# Shaping a minibinder against a bacterial PilT domain protein

A glutamate jutted from a helix of the target, a bacterial PilT domain protein, between a patch of nonpolar side chains and the end of that helix. Lysines and arginines flanked the site, and a 72-residue minibinder lay across it, making contact through its first and third helices and its tail. Nobody measured binding here: every structure and outcome came from computational prediction.

Target sequence: MNEKTPAIFLDTDVILDLLLKREPHFISARTLFARIETGQIQGFTSALVLWNIYYLVEKYASRKIARARVAKLRILLSILPVDDRIIEQALQSDIKDFEDAVQLFAARSQGIQTLITRNKKDYPKAEIQVMTPREFLETLYSAG

Starting binder: SMTPRQKQFMKLLERAVKKDPELKRRWEVMAKKIEALAAEGKGTEGLNPADAAELEEIHGIVLEYHIFDDNQ

Here is the predicted structure of the unmutated complex.
């Protein structure tokens, strides 16, 4: 049997939509994360994303909450390495935001074929699938 | 038998239903439906659309308890 669990990379904004309950994106983010928790989807992100989440949550809430959120996220998601080659690729890319570039190349370096974001235009020439949470969930429903 | 991820989910569910009697009731109803399907040799793909949506909602609520429970 060649069927395997769908693997997706989650960008910072999708994770924040869950953590900050940002409408109208919260429900689709919650559904993605619930499917990751039950094992129906394998979710990935990078260490840079978790650092950024910690920084933002500490700044706007507290160190205690930031630690709690990151501790749970690192168990729920698989955290991809970021090495010098990924930094070099990010610096040479057309992607405007450096963190977005690092996210894309971290995903590609590990063969992840799908990156989930709210803003597909942030990832020009990605060479992998770039989808919104809603678009991705729709592919799972119609496949069933 | 359950996978490690399924065992983890069941522990999270147990903690959530202790805090939420309505969630407990919803899960008990759903669990009976899942057991009935299992007796027929079927998984949760055998749920009708309304019950499938309810299961998805239950999973979302459990996730919220897991993520947002900052209890010391």
């Amino acid at each position: 049997m060649n069927e395997k669990t769908p693997a997706i990379f989650l960008d910072t904004d999708v994770i924040l939509d869950l953590l900050l309950k940002r409408e109208p994106h919260f429900i689709s983010a919650r559904t993605l994360f619930a499917r990751i928790e039950t094992g129906q989807i394998q979710g990935f992100t990078s260490a840079l994303v978790l650092w950024n989440i910690y920084y933002l949550v500490e700044k706007y809430a507290s160190r205690k909450i930031a630690r709690a959120r990151v501790a749970k996220l690192r168990i729920l998601l698989s955290i991809l390495p970021v090495d010098d080659r990924i930094i070099e690729q990010a610096l040479q890319s057309d992607i405007k935001d450096f963190e977005d570039a690092v996210q894309l190349f971290a995903a590609r370096s590990q063969g992840i074929q799908t990156l989930i974001t709210r803003n597909k235009k942030d990832y020009p020439k990605a060479e992998i699938q770039v989808m919104t949470p809603r678009e991705f969930l729709e592919t799972l429903y119609s496949a069933g | 038998s359950m996978t490690p991820r399924q065992k983890q989910f069941m522990k999270l569910l147990e903690r959530a239903v202790k805090k939420d009697p309505e969630l407990k009731r919803r899960w008990e109803v759903m669990a009976k439906k899942i057991e009935a399907l299992a007796a027929e040799g079927k998984g949760t793909e055998g749920l009708n659309p309304a019950d499938a949506a309810e299961l998805e909602e239950i999973h979302g609520i459990v996730l919220e308890y897991h993520i947002f429970d900052d209890n010391q």

Each candidate was built from the baseline, the best design up to that point, and compared with it. Edited positions always belong to the binder.

## 1. Positions 12 and 50

The first candidate had histidine in place of Leu12, which rested against the target's Glu37, and glutamate in place of Ala50, which made no steady contact. Computed binding went up, and both edits entered the baseline.

His12 kept the contact with Glu37 and added a hydrogen bond, although the binder's His66 lost its own bond to that glutamate. Glu50 stayed clear of the target. A polar ring plausibly suited a carboxylate better than leucine did, but neither edit was tested alone.

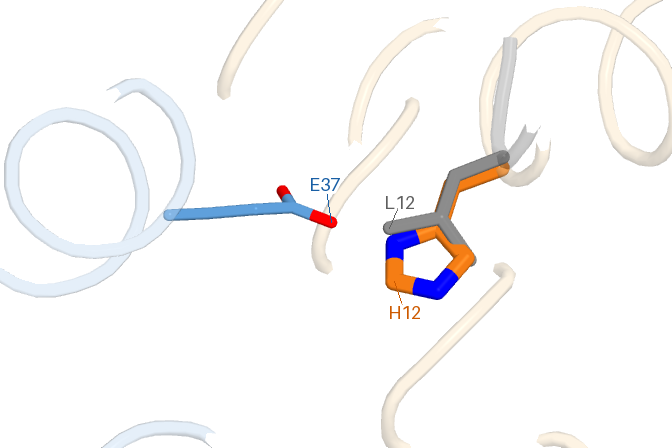
Histidine in place of Leu12 beside Glu37, with the old side chain gray, the new one orange and target residues blue. These views use one predicted model apiece and draw its polar contacts as dashes; the text goes by what most predictions agree on, which may be fewer bonds.

## 2. Positions 60 and 64

Asparagine went in place of Gly60, which grazed the target's Arg30 and Ala34. Lysine went in place of Glu64, which formed salt bridges with target Lys21 and Arg30 and lay against Phe26. Computed binding fell sharply, and the model could not place the binder reliably. Lysine probably met repulsion from its positive neighbours, while asparagine may have lacked room.

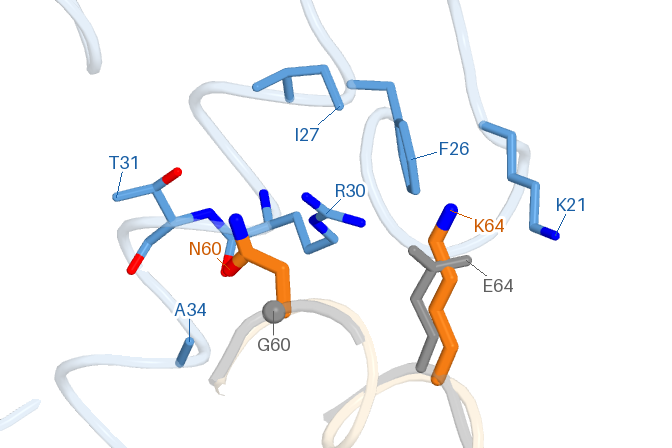
Asparagine in place of Gly60 and lysine in place of Glu64, overlaid on the baseline pose near target Lys21, Phe26, Arg30 and Ala34.

## 3. Positions 5 and 70

This candidate carried lysine in place of Arg5 and glutamate in place of Asp70. Arg5 hydrogen-bonded to the target backbone at Ile36 and Leu76 and touched Gly39; Asp70 paired with target Arg69. Computed binding held about level, and the baseline stayed.

Lys5 retained Ile36 and Gly39 but missed Leu76. Glu70 gave up the salt bridge, while the binder's Asn71 gained a backbone hydrogen bond to target Lys72. Both edits preserved charge, which may have softened their effect.

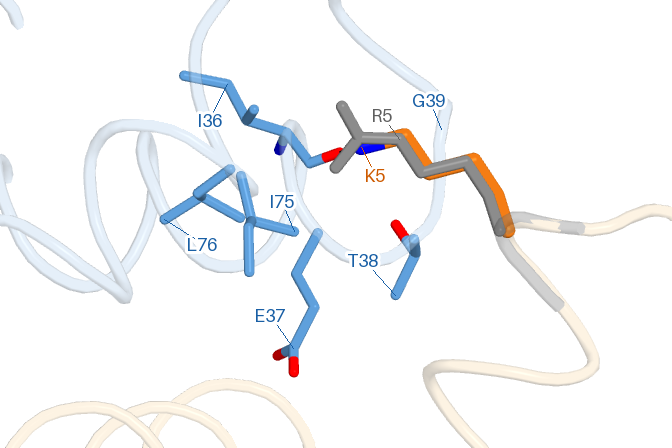
Lysine in place of Arg5, with target Ile36, Gly39 and Leu76.

## 4. Positions 63 and 68

Histidine in place of Leu63 came with glutamate in place of Phe68. Leu63 nestled among the target's Leu18, Arg30, Phe33, Ala34 and Glu37, and Phe68 covered Leu19 and Lys21. The result was a steep drop in computed binding, with no dependable arrangement of the complex. Both edits put polar groups against largely nonpolar surface, so either could have been responsible.

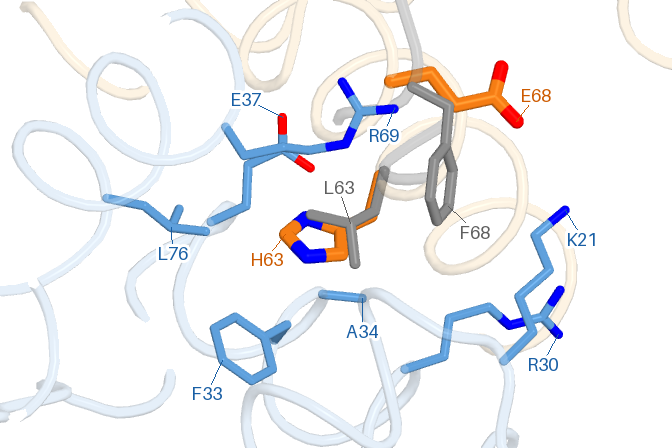
Histidine in place of Leu63 and glutamate in place of Phe68, overlaid on the baseline pose near target Lys21, Arg30, Phe33 and Ala34.

## 5. Positions 63 and 69

Next came valine in place of Leu63, in the same hollow, and asparagine in place of Asp69, which made a backbone hydrogen bond with target Lys72. Computed binding went down.

Asn69 preserved that bond. Val63 still met Phe33, Ala34 and Glu37 but no longer reached Leu18 or Arg30. Despite contacts gained elsewhere, the shorter side chain probably underfilled the hollow, though removing the charge at 69 may also have mattered.

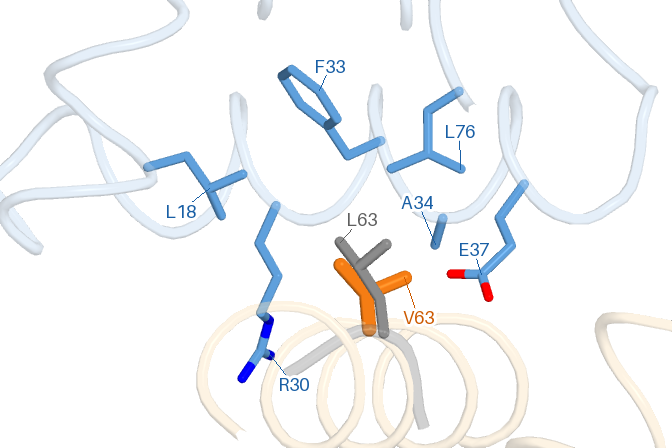
Valine in place of Leu63, with target Leu18, Arg30, Phe33, Ala34 and Glu37.

## 6. Position 60

The only edit was isoleucine in place of Gly60, which lay close over the target's Arg30 and Ala34. Computed binding plunged, and the binder's placement became uncertain. Glycine's sparse contacts apparently reflected a tight approach between helices, with little space for a branched side chain.

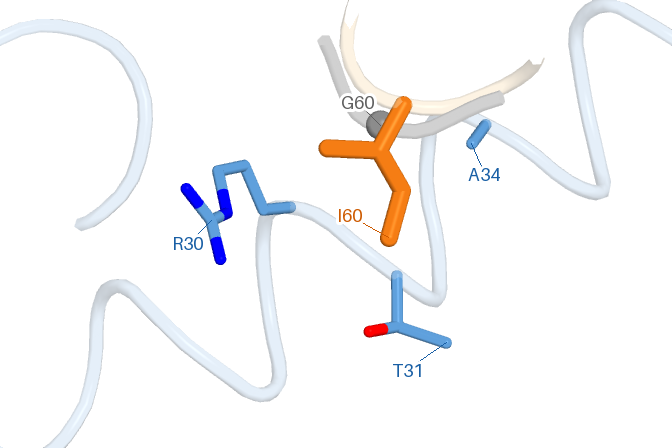
Isoleucine in place of Gly60, near target Arg30, Thr31 and Ala34.

## 7. Position 60

Leucine in place of Gly60 offered the same target residues a side chain that branches farther from the backbone and generally suits helices. Again computed binding went far down, without a trustworthy pose. Taken with asparagine and isoleucine, this suggested that bulk itself was the problem.

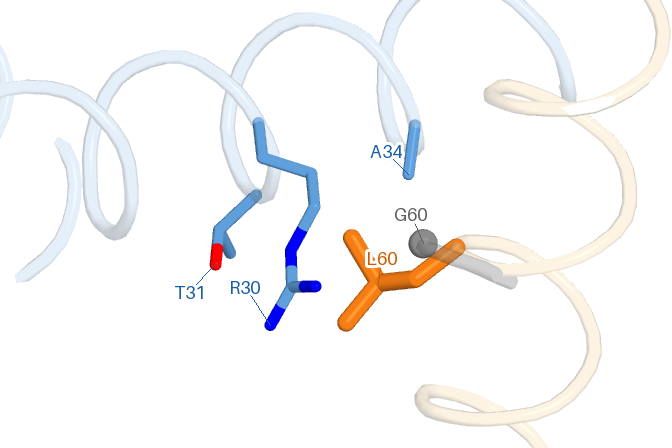
Leucine in place of Gly60, near target Arg30, Thr31 and Ala34.

## 8. Positions 61 and 68

Valine was put in place of Ile61, which brushed target Arg30, and asparagine in place of Phe68, the ring over Leu19 and Lys21. The pair lowered computed binding.

Val61 remained peripheral. Asn68 made a backbone hydrogen bond with target Arg69 but left Leu19 and Lys21, and the binder's Leu63 slipped away from Arg30. Losing the ring's nonpolar cover seemed the likelier cost.

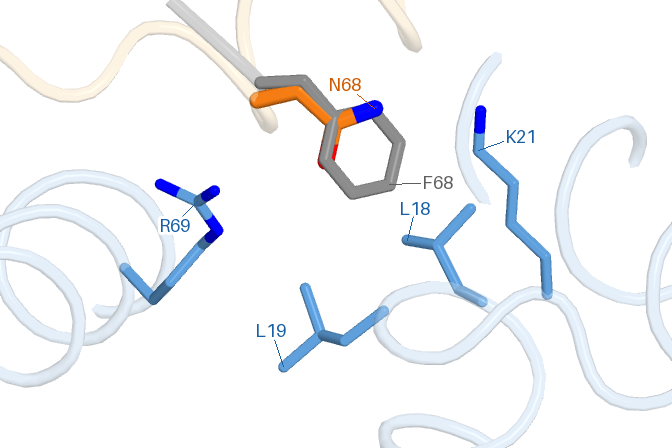
Asparagine in place of Phe68, with target Leu19, Lys21 and Arg69.

## 9. Position 12

Here arginine stood in place of His12, the hydrogen-bonding partner of target Glu37. Computed binding went down by a wide margin.

Arg12 did form a salt bridge with Glu37. However, the binder's Phe9 lost target Thr38, and Arg5 exchanged its backbone partner Leu76 for Glu37. The longer side chain may have shifted the first helix, showing that an attractive charge pair need not help the whole interface.

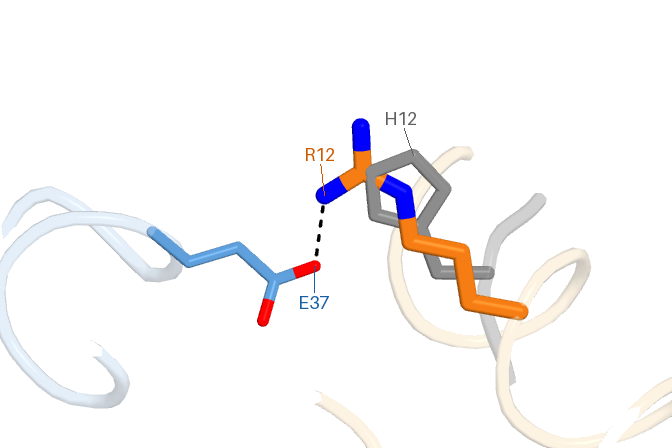
Arginine in place of His12, beside target Glu37.

## 10. Positions 5 and 59

Glutamate in place of Arg5, the donor to the target backbone at Ile36 and Leu76, was combined with leucine in place of His59, which leaned on target Thr38. A large fall in computed binding followed, and no convincing pose emerged. Unlike arginine or lysine, a carboxylate cannot donate hydrogen bonds to backbone carbonyls. That was a plausible cause, though Leu59 may have contributed.

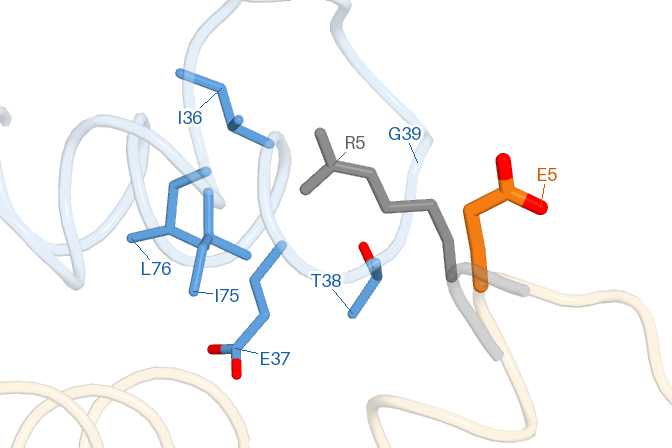
Glutamate in place of Arg5, with target Ile36, Gly39 and Leu76.

## 11. Positions 64 and 66

The edits were tryptophan in place of Glu64, the partner of target Lys21 and Arg30, and asparagine in place of His66, which lay against target Lys72 and made a backbone hydrogen bond with it. Computed binding dropped heavily, leaving the binder's position unresolved. Tryptophan removed the negative charge and added bulk, either of which could have hurt; asparagine's share was unknown.

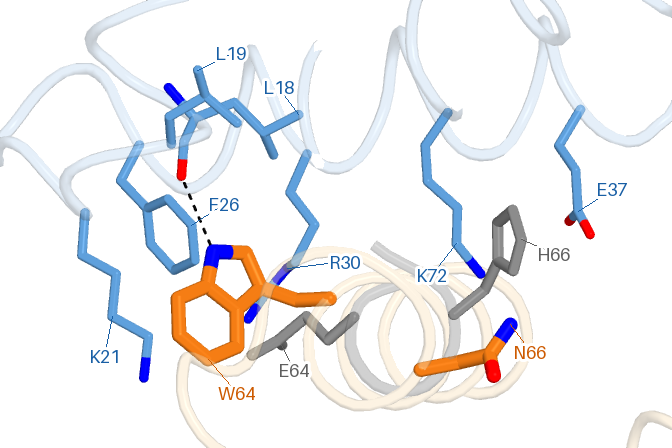
Tryptophan in place of Glu64 and asparagine in place of His66, with target Lys21, Phe26, Arg30 and Lys72.

## 12. Position 63

Methionine in place of Leu63 kept a nonpolar side chain in the hollow beside the target's Leu18, Phe33 and Ala34. It sent computed binding far down.

Met63 touched all the same residues as leucine, so the contacts did not explain the loss. Leucine's particular branched shape may have mattered.

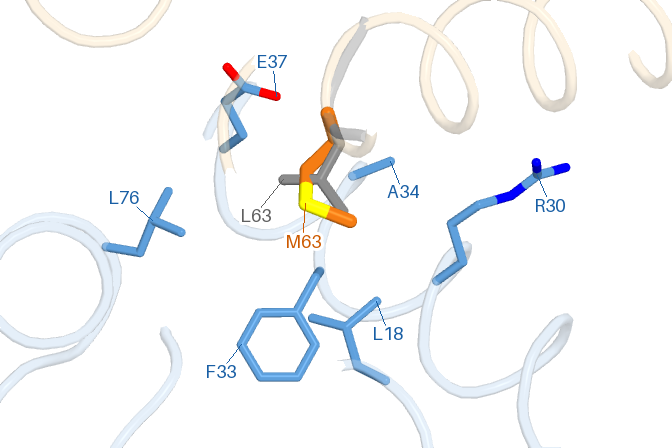
Methionine in place of Leu63, among target Leu18, Arg30, Phe33, Ala34 and Glu37.

## 13. Positions 63 and 64

Alanine took the place of Leu63 in that hollow, and leucine the place of Glu64 between target Lys21 and Arg30. Computed binding declined steeply, and the model found no reliable fit. An emptied hollow and missing salt bridges were both likely costs, which this candidate could not separate.

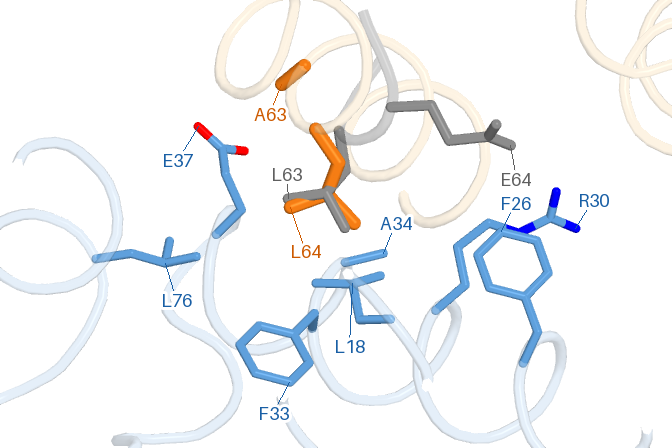
Alanine in place of Leu63 and leucine in place of Glu64, with target Leu18, Phe26, Arg30 and Phe33.

## 14. Positions 9 and 66

This candidate had tyrosine in place of Phe9, which touched target Thr38, and phenylalanine in place of His66, which met target Lys72. Computed binding rose, and both edits were carried into the baseline.

Tyr9 reached Glu37 as well as Thr38. Phe66 kept the Lys72 contacts and spread onto Ile75 and Leu76, nonpolar residues well matched to a hydrophobic ring. Either extension, or both, could have produced the gain.

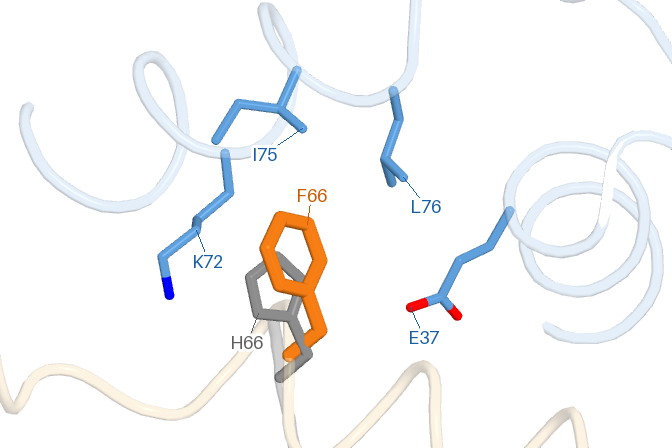
Phenylalanine in place of His66, with target Glu37, Lys72, Ile75 and Leu76.

## 15. Position 8

Methionine went in place of Gln8, which had no lasting contact with the target. Up went computed binding, and Met8 joined the baseline.

Met8 settled against target Glu37, and the binder's Arg5 regained a hydrogen bond to the Ile36 backbone. Methionine probably covered the hydrocarbon stem of Glu37 and helped seat the first helix.

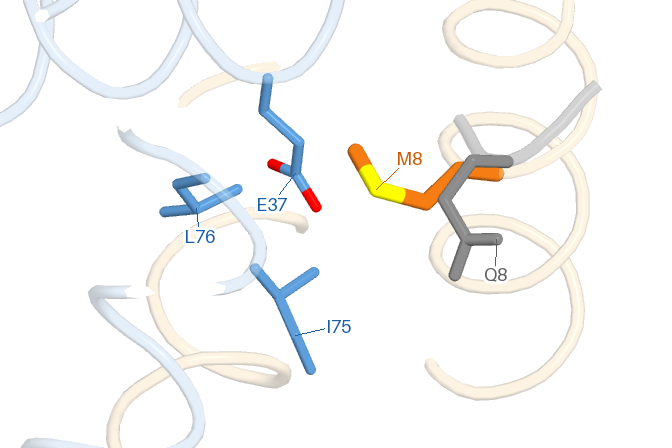
Methionine in place of Gln8, near target Glu37, Ile75 and Leu76.

## 16. Positions 66 and 70

Methionine in place of Phe66, the ring on target Lys72, Ile75 and Leu76, accompanied tyrosine in place of Asp70, the partner of target Arg69. Computed binding went down substantially.

Met66 lost Ile75, and Tyr70 traded the salt bridge for a hydrogen bond to target Lys21. The binder's Asp69 gained a salt bridge with Lys72, but Met8 lost Glu37, His12 lost its hydrogen bond and Arg5 left Gly39. The ring may have helped hold the first helix in position, although the tail edit could share the blame.

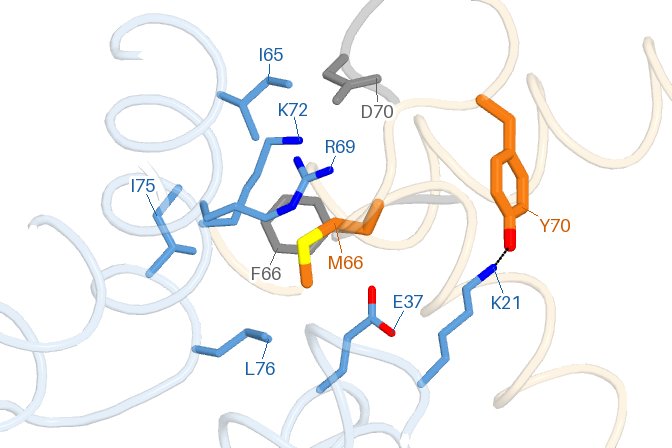
Methionine in place of Phe66 and tyrosine in place of Asp70, with target Lys21, Arg69, Lys72, Ile75 and Leu76.

## 17. Positions 12 and 57

Valine went in place of His12, hydrogen-bonded to target Glu37, and threonine in place of Glu57, salt-bridged to target Arg30. Together they cut computed binding severely.

Both new residues only skimmed their former partners, and the binder's Met8 shifted from Glu37 to Ile75. The side chains were probably too short, and neither could supply the lost polar interaction.

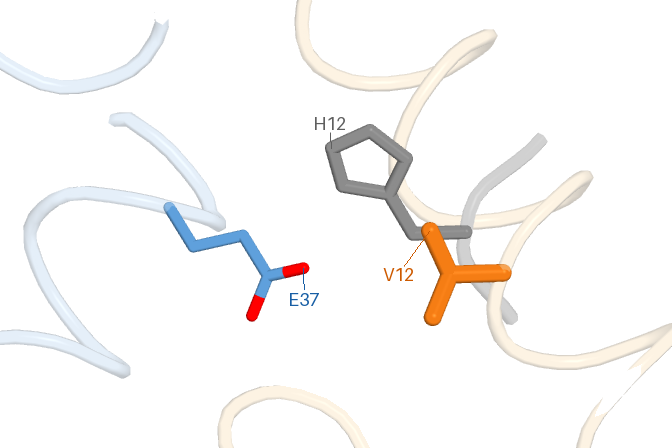
Valine in place of His12, beside target Glu37.

## The resulting design

Candidate 15 was the best overall, with a confidently modelled interface and computed binding far above the start. It carried Met8, Tyr9, His12, Glu50 and Phe66.

Final binder: SMTPRQKMYMKHLERAVKKDPELKRRWEVMAKKIEALAAEGKGTEGLNPEDAAELEEIHGIVLEYFIFDDNQ

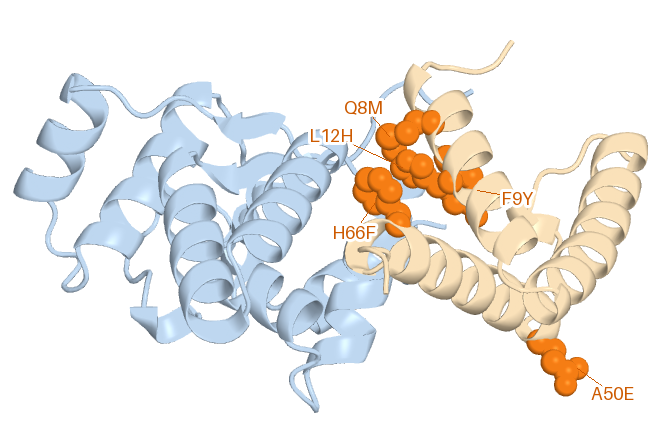
The final complex, with the target pale blue, the binder pale orange and side chains differing from the start as orange spheres.

## What the target wanted

On the binder's third helix, the predictions favored leucine at 63 in the hollow by target Phe33, and glycine at 60 where the helices approached closely. They favored acidic residues at 57 and 64 facing Arg30 and Lys21, and nonpolar rings at 66 and 68 over Ile75, Leu76 and Leu19, although these positions were only edited in pairs. Glu56, paired with target Arg35, went untested.

On the first helix, they favored surrounding target Glu37 with methionine at 8, tyrosine at 9 and histidine at 12, with a positive hydrogen-bond donor at 5 facing the target backbone. Only Met8's benefit was isolated.

The clearest things to avoid, by the predictions, were bulk at 60, methionine at 63 and arginine at 12. Paired edits also argued against a small or polar residue at 63, a polar one at 68, an acidic one at 5 and losing the negative charge at 64.